# Side-chain replacements in a nanobody against a tetratricopeptide repeat protein

The target was a tetratricopeptide repeat-containing protein from Gammaproteobacteria, possibly a single domain of it.

Target sequence: MATSKRVLGTEHPNTLANLNNLAGLYQAQGRYGEAEPLYQSILASRERVLGAEHPDTLLSLNNLAGLYYTQDRYSEAEPLFQRALAVSKRVLGDEHPYTIASLSGLAELYRKQEL

Starting nanobody, numbered sequentially rather than by an antibody scheme: QVQLVESGGGLVQAGGSLRLSCAASGLTSGFYLVGWFRQAPGKEREFVAAINRRGGTYYADSVKGRFTISRDNSKNTQYLQMNSLKPEDTAVYYCAAINLFGLSSDSNGLYWGQGTQVTVSS

A model of the two together, with the target as the first chain:
């Protein structure tokens, strides 16, 4: 089993933050095909290194869900928003900004499906 | 270099109204939830209201029906209209912005104003 102590290269916090910045830039430019693998890689690394309930992991969940949402990929976005919401509520509380962000994303997703 | 500046706080009698404003600068394109949190003395900061860029609104149960959040995109300003104020609404009110999707490159994604005092006397 891989240990959580090995944090090098692409899994260093600064590297993951830089990759998240790049993914956000691609997303802002409408380059979704380039943003998606970056967000997926960041989420996977944070889950392994920091754990599923770490705030940075929850942020990555919201970012990937949001990318799917902006592409009308609701079936892919929904479980990520639901997971982020459930964990954020339990770990960070109902009124934490990340909890509110996940709730907002999920509510917007359901609103779009009704239309 | 996101800046959020609150105004409109003050002293008001129970049953009165106040309108808070939050002027934002430095917000880039993207999905921001903007809103208000409040903190009464000795209590944790609690959610009050929020509005997303598409106009969807969210309210804490304690303020629903009494408070209305809105935004004026031409002025990069959001407003909290507070009606039927009660002494338990007394708090420092903080404007907040949170980057929801893909723009939180600095992991902080959370931006706070300096706060504005609202005091509701009985």
């Amino acid at each position: 089993m891989a240990t959580s102590k090995r944090v090098l290269g692409t899994e260093h916090p600064n590297t993951l933050a830089n990759l998240n910045n790049l993914a956000g830039l691609y997303q802002a430019q409408g380059r979704y095909g380039e943003a998606e693998p970056l967000y997926q890689s960041i989420l996977a690394s944070r889950e392994r290194v920091l754990g599923a309930e770490h705030p940075d992991t929850l942020l990555s969940l919201n970012n990937l869900a949001g990318l799917y949402y902006t592409q009308d990929r609701y079936s892919e976005a929904e479980p990520l928003f639901q997971r982020a919401l459930a964990v954020s509520k339990r770990v960070l509380g109902d009124e934490h900004p990340y909890t509110i962000a996940s709730l907002s994303g999920l509510a917007e997703l359901y609103r779009k499906q009704e239309l | 270099q996101v800046q959020l500046v609150e105004s409109g706080g003050g002293l008001v009698q129970a049953g009165g109204s106040l309108r808070l404003s939050c002027a934002a600068s430095g917000l880039t394109s993207g999905f921001y939830l903007v809103g208000w949190f409040r903190q009464a003395p000795g209590k944790e900061r609690e959610f009050v209201a929020a509005i997303n860029r598409r106009g969807g609104t969210y309210y804490a149960d304690s303020v629903k029906g009494r408070f209305t959040i809105s935004r004026d995109n031409s002025k990069n300003t959001q407003y909290l209209q507070m009606n039927s104020l009660k002494p338990e609404d007394t708090a420092v009110y903080y404007c907040a912005a949170i980057n929801l999707f893909g723009l939180s490159s600095d992991s902080n994604g959370l931006y706070w104003g300096q706060g504005t005092q609202v005091t509701v006397s009985s």

All structures and outcomes below are computational predictions, and none has been checked by experiment.

## Step 1: N52D

Following N52D, predicted affinity was essentially unchanged. In CDR2, N52 had packed against target E108 and hydrogen-bonded to it, whereas D52 only grazed target S104. Aspartate is a poor partner for glutamate, but the lost bond carried no evident cost. The starting design remained the baseline.

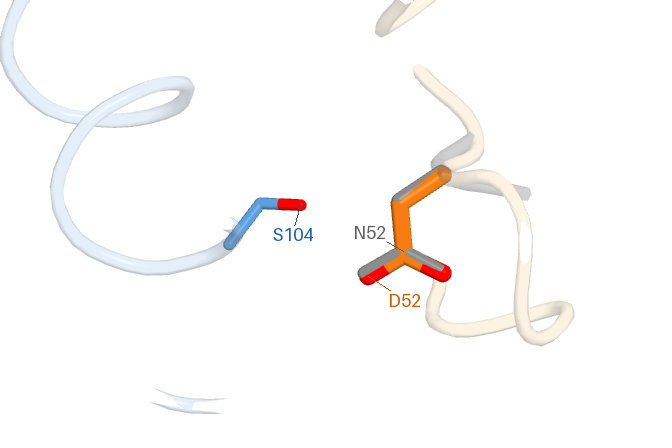
N52D near target S104, with the old binder laid onto the new pose; in close-ups, old side chains are gray, new ones orange and target residues blue. Each close-up shows one of several predicted models, with close polar atoms joined by dashes; the description keeps to bonds found in a majority of the models.

## Step 2: L103G

L103G appeared to hurt predicted binding and was dropped. L103, in CDR3, had made no consistent contact with the target, yet the glycine variant could not be docked reliably. The contacts did not explain the loss.

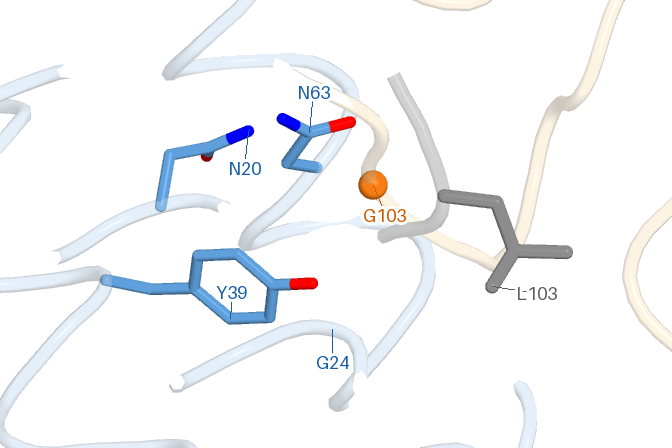
L103G with target N20, G24, Y39 and N63.

## Step 3: N52Y+F101Y+D106Q

Predicted affinity for the N52Y+F101Y+D106Q variant fell, and the baseline was retained. N52 had bonded to target E108, while in CDR3, F101 had rested against target G66 and D106 had brushed target N21. The variant's placement was uncertain, and no single replacement could be blamed.

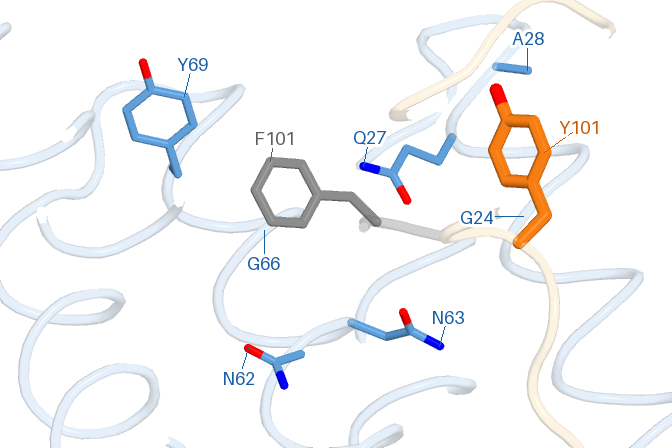
F101Y, laid onto the earlier pose, with target Q27, N63, G66 and Y69.

## Step 4: F101G

Carrying F101G, the binder was impaired in modelled binding, and the replacement was discarded. The F101 ring had lain against target G66, and without it no dependable binding mode emerged. A glycine in a helix leaves room for a large side chain to settle against the backbone, so the ring probably served as an anchor.

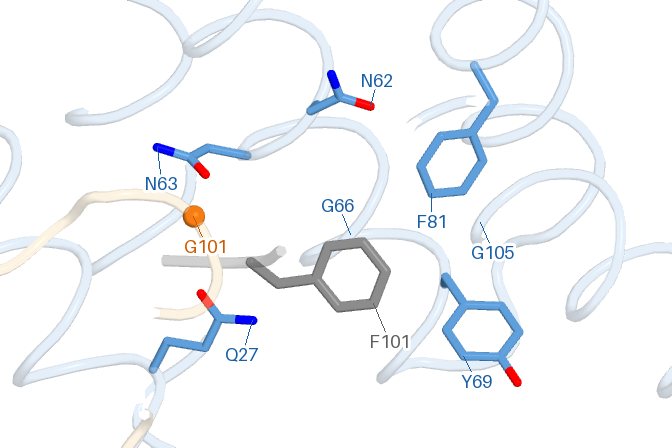
F101G, laid onto the earlier pose, with target N63, G66, Y69 and F81.

## Step 5: L100T

L100T was neutral for predicted binding and was not adopted. Like leucine, threonine at this CDR3 position packed against target A101, and binder N108 gained a hydrogen bond to target D56. The site apparently tolerated a smaller, more polar side chain.

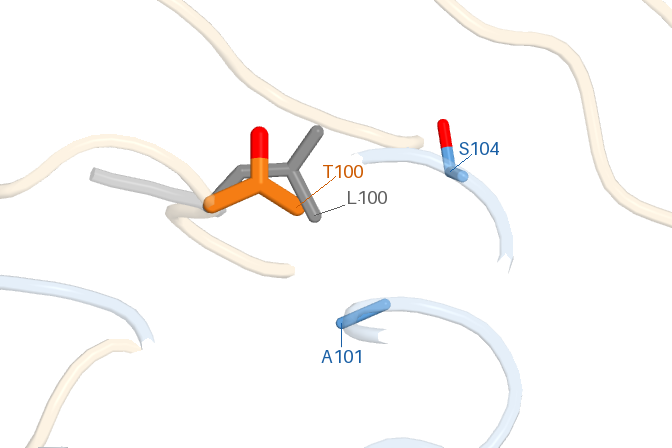
L100T with target A101 and S104.

## Step 6: R53W

Computationally, the binder carrying R53W bound more favorably and became the baseline. R53, in CDR2, had formed no lasting contact, whereas W53 lay against target G105 and E108. Binder F31 also reached target Y69, although the backbone of binder G102 lost its hydrogen bond to target Y39. The broad indole probably helped by covering helix surface left open by the target's glycine.

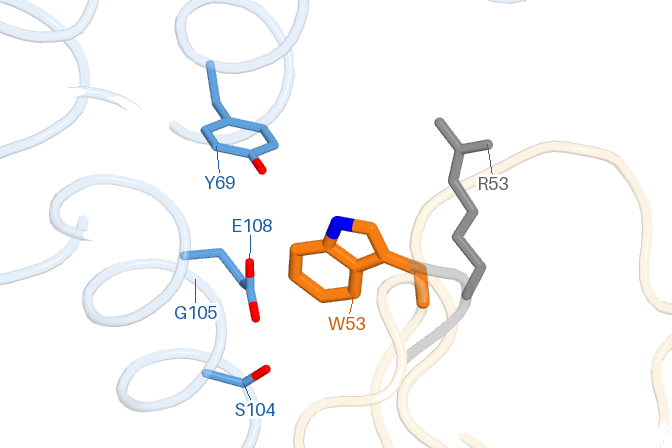
R53W with target Y69, S104, G105 and E108.

## Step 7: W53Y

After W53Y, predicted affinity was lower, so tryptophan stayed. Tyrosine hydrogen-bonded to target Y69 but gave up the packing against target G105 and E108. Binder F31 and I98 also lost contact with target Y69 and Y98, respectively. The new bond apparently could not compensate for the smaller ring.

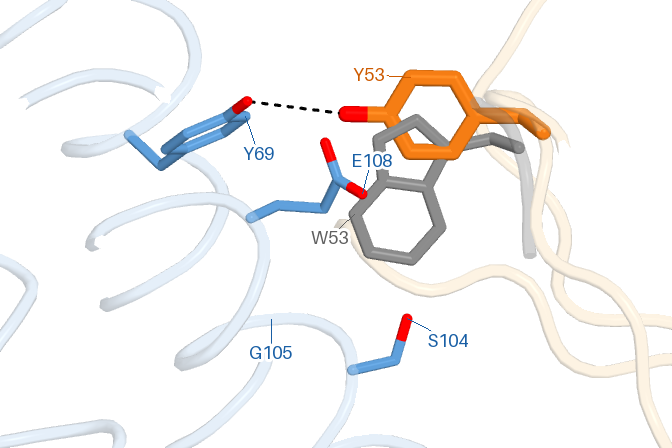
W53Y with target Y69, S104, G105 and E108.

## Step 8: F101L+G102L+S104A

F101L+G102L+S104A appeared to damage predicted binding severely and was rejected. In the baseline's CDR3, F101 had lightly touched target Q27 and N63, the G102 backbone had bonded to target N63, and S104 had skimmed target A17 and N20. The variant had no well-defined position on the target. Leucine at 102 may have crowded the loop, but its effect was not isolated.

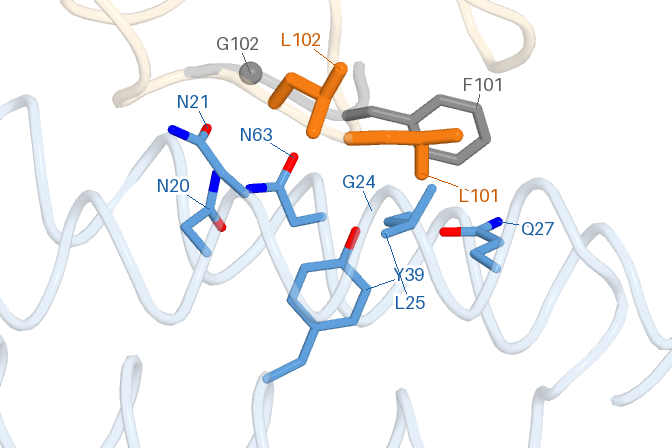
F101L+G102L with target N20, Q27, Y39 and N63.

## Step 9: S105T

Predicted affinity for the S105T variant stayed about the same, leaving the baseline in place. S105, in CDR3, had no regular partner. With threonine, a backbone hydrogen bond formed to target N21 and binder L103 met target G24, but these contacts brought no clear benefit.

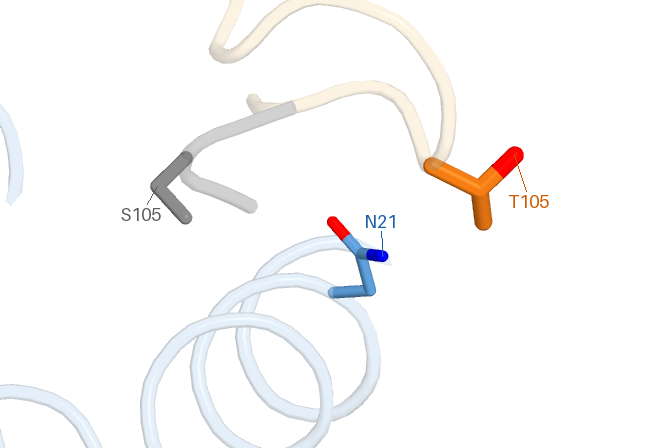
S105T near target N21, with the old binder laid onto the new pose.

## Step 10: L33R+L100I+F101Y+N108S

Carrying L33R+L100I+F101Y+N108S, the binder was greatly impaired in modelled binding, and the set was discarded. L33, in CDR1, had packed against target I100 and A101, and binder L100 against target N62 and A101. Binder F101 and N108 had made only glancing contacts. The variant could not be placed reliably. A charged arginine on a nonpolar patch was one plausible cause, though the other replacements may have contributed.

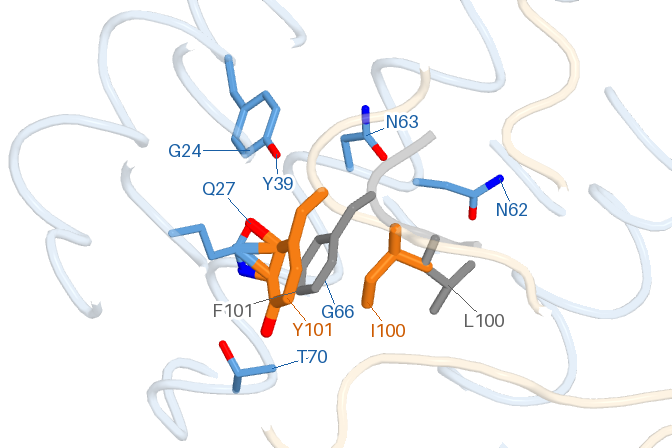
F101Y+L100I with target Q27, N62, N63 and G66.

## Step 11: R54V

R54V was neutral for predicted binding and was not carried forward. Valine at this CDR2 position kept the packing against target E108, losing both the salt bridge to it and the proximity to like-charged target R111. The lost attraction and relieved repulsion may have offset each other. Elsewhere, binder F101 reached target T70, while binder F31, Y58 and I98 lost some packing.

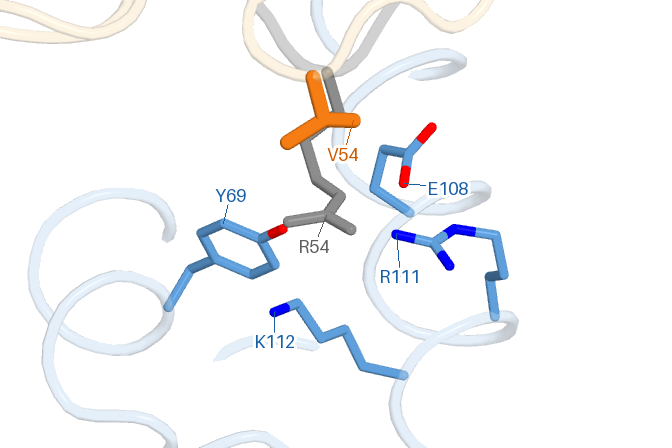
R54V with target Y69, E108, R111 and K112.

## Step 12: F31G+F101P+G102T+S105A

Computationally, the binder carrying F31G+F101P+G102T+S105A bound far less favorably, and the baseline stood. The set removed the CDR1 ring that had met target Y69, along with the F101 ring, and altered G102, whose backbone had bonded to target N63. Binder S105 had been largely free. No credible complex resulted. Proline and threonine may have restricted CDR3, but the effects could not be separated.

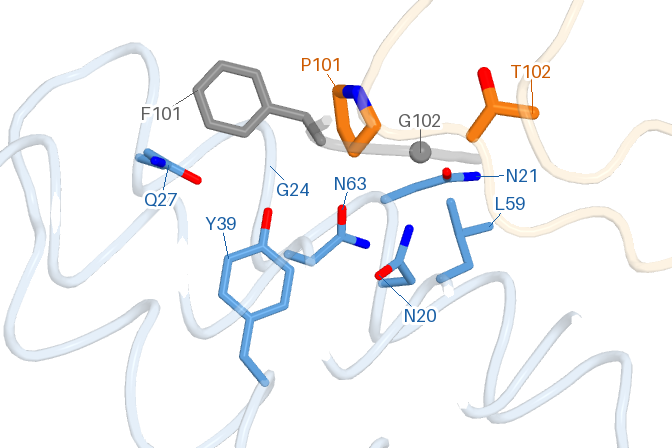
F101P+G102T, laid onto the earlier pose, with target N20, Q27, Y39 and N63.

## Step 13: F31Y+L33N+I98N+L103E

Following F31Y+L33N+I98N+L103E, predicted affinity was much lower, and the set was dropped. Binder F31 had contacted target Y69, L33 had covered target I100 and A101, and I98 in CDR3 had met target Y98 and A101. Binder L103 had only skirted target N20 and N21. The variant's docking was uncertain, possibly because several nonpolar side chains became more polar at once.

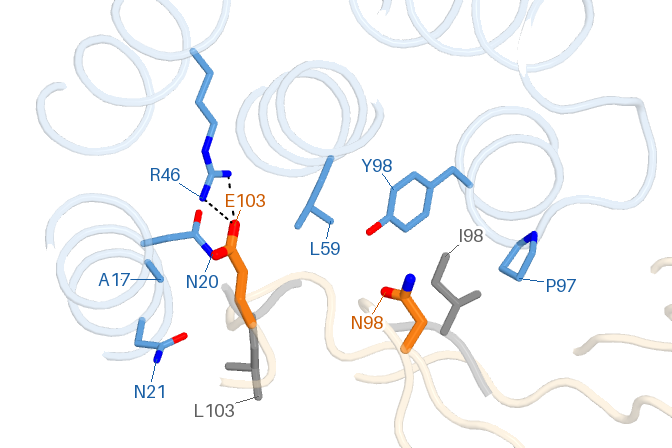
L103E+I98N with target N20, N21, P97 and Y98.

## Step 14: L103G

L103G, now applied to the W53 baseline, appeared to help predicted binding and was kept. Where leucine had only brushed target N20 and N21, the glycine backbone hydrogen-bonded to target N20 and N63. Binder S105 also settled against target A17.

The same replacement had been unfavorable in step 2, when position 53 held arginine. One interpretation was that glycine let the backbone approach the target's asparagines, but that the added flexibility paid off only once W53 steadied the complex.

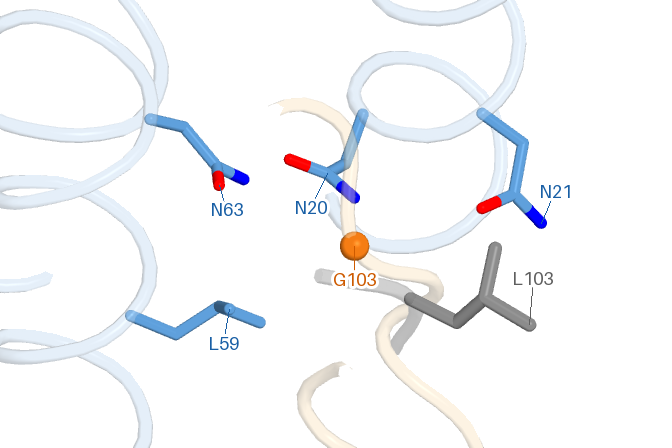
L103G with target N20, N21, L59 and N63.

## Step 15: F31V+G56S+Y58F+L100N

Predicted affinity for the F31V+G56S+Y58F+L100N variant rose, making it the baseline. In CDR2, S56 hydrogen-bonded to target E108 and R111 where glycine had had no steady partner, and F58 preserved tyrosine's packing against target L103 and S104. Binder N100 gave up leucine's contact with target F81 but stayed against target A101, bonding to its backbone and to target S104.

V31 lost phenylalanine's contacts with target Y69 and T70, and binder S105 left target A17. The new hydrogen bonds plausibly outweighed these losses, although no replacement was tested alone.

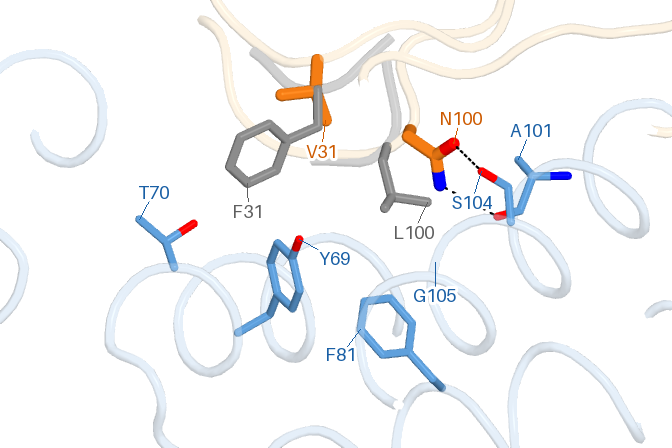
L100N+F31V with target Y69, T70, F81, A101 and S104.

## Step 16: Y32W+N99R+S104G

Carrying Y32W+N99R+S104G, the binder was improved in modelled binding, and all three replacements were retained. Binder positions 32 in CDR1 and 99 in CDR3 had no persistent target contact before or after. Binder S104 had only grazed target N21, whereas G104 formed a backbone hydrogen bond to target N20, and the neighboring G103 backbone gained bonds to target Y39 and N63. Consecutive glycines may have let the loop fit more closely, but indirect effects of W32 and R99 could not be excluded.

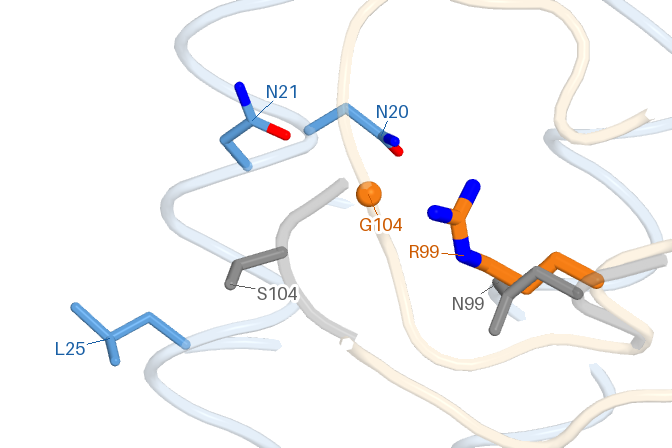
S104G+N99R with target N20, N21 and L25.

## Step 17: W53Y

W53Y, repeated on this baseline, was strongly unfavorable for predicted binding and was rejected. Tryptophan had spanned target Y69 and E108, whereas tyrosine lay against target Y69 and T70. Binder N100 lost its packing with target A101 and its bond to target S104, and binder G103 lost its bond to target Y39. As in step 7, the indole seemed to support contacts beyond its own.

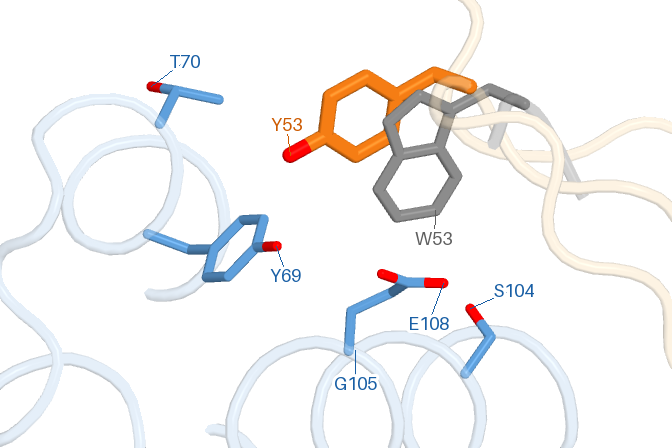
W53Y with target Y69, T70, G105 and E108.

## Step 18: G103E

Computationally, the binder carrying G103E bound less favorably, so glycine stayed. The backbone bonds to target Y39 and N63 disappeared, and glutamate found no stable partner. Binder N100 and G102 lost their bonds to target S104 and N63, respectively, and binder L110 left target Y98. A long, charged side chain was probably incompatible with the loop's close approach.

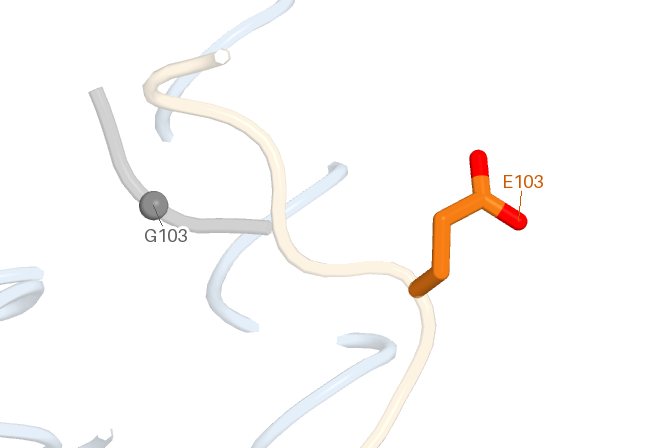
G103E, with the old binder laid onto the new pose and no target residue near enough to be drawn.

## The best design and the target's preferences

The best design was that of step 16, which carried F31V+Y32W+R53W+G56S+Y58F+N99R+L100N+L103G+S104G. It was predicted to bind far better than the starting nanobody, with a confidently modelled interface.

Final sequence: QVQLVESGGGLVQAGGSLRLSCAASGLTSGVWLVGWFRQAPGKEREFVAAINWRGSTFYADSVKGRFTISRDNSKNTQYLQMNSLKPEDTAVYYCAAIRNFGGGSDSNGLYWGQGTQVTVSS

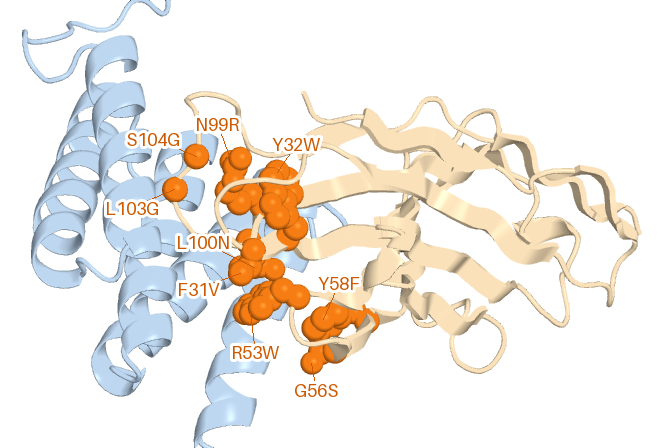
The final complex, with the target in pale blue, the binder in pale orange and side chains differing from the start as orange spheres.

The predictions favored a nonpolar surface over target P97, Y98, I100, A101 and L103, supplied by binder L33, F58, I98 and L110 and by framework residues F37, F47 and W112. They also favored two large rings on the binder: W53 against target Y69 and E108, and F101 against target G66, Y69 and F81.

The polar contacts came largely from small residues. Binder N52, S56 and N100 hydrogen-bonded around target S104 and E108, while the salt bridge from binder R54 appeared dispensable. With W53 present, the predictions favored glycine at binder position 103, within a G102–S105 stretch whose backbone bonded to target N20, N21, Y39 and N63.

They disfavored tyrosine at binder position 53, glycine at 101 and glutamate at 103. Polar replacements at 33 and 98, and side chains at 102, were also associated with weaker predicted binding, but only in combination with other changes.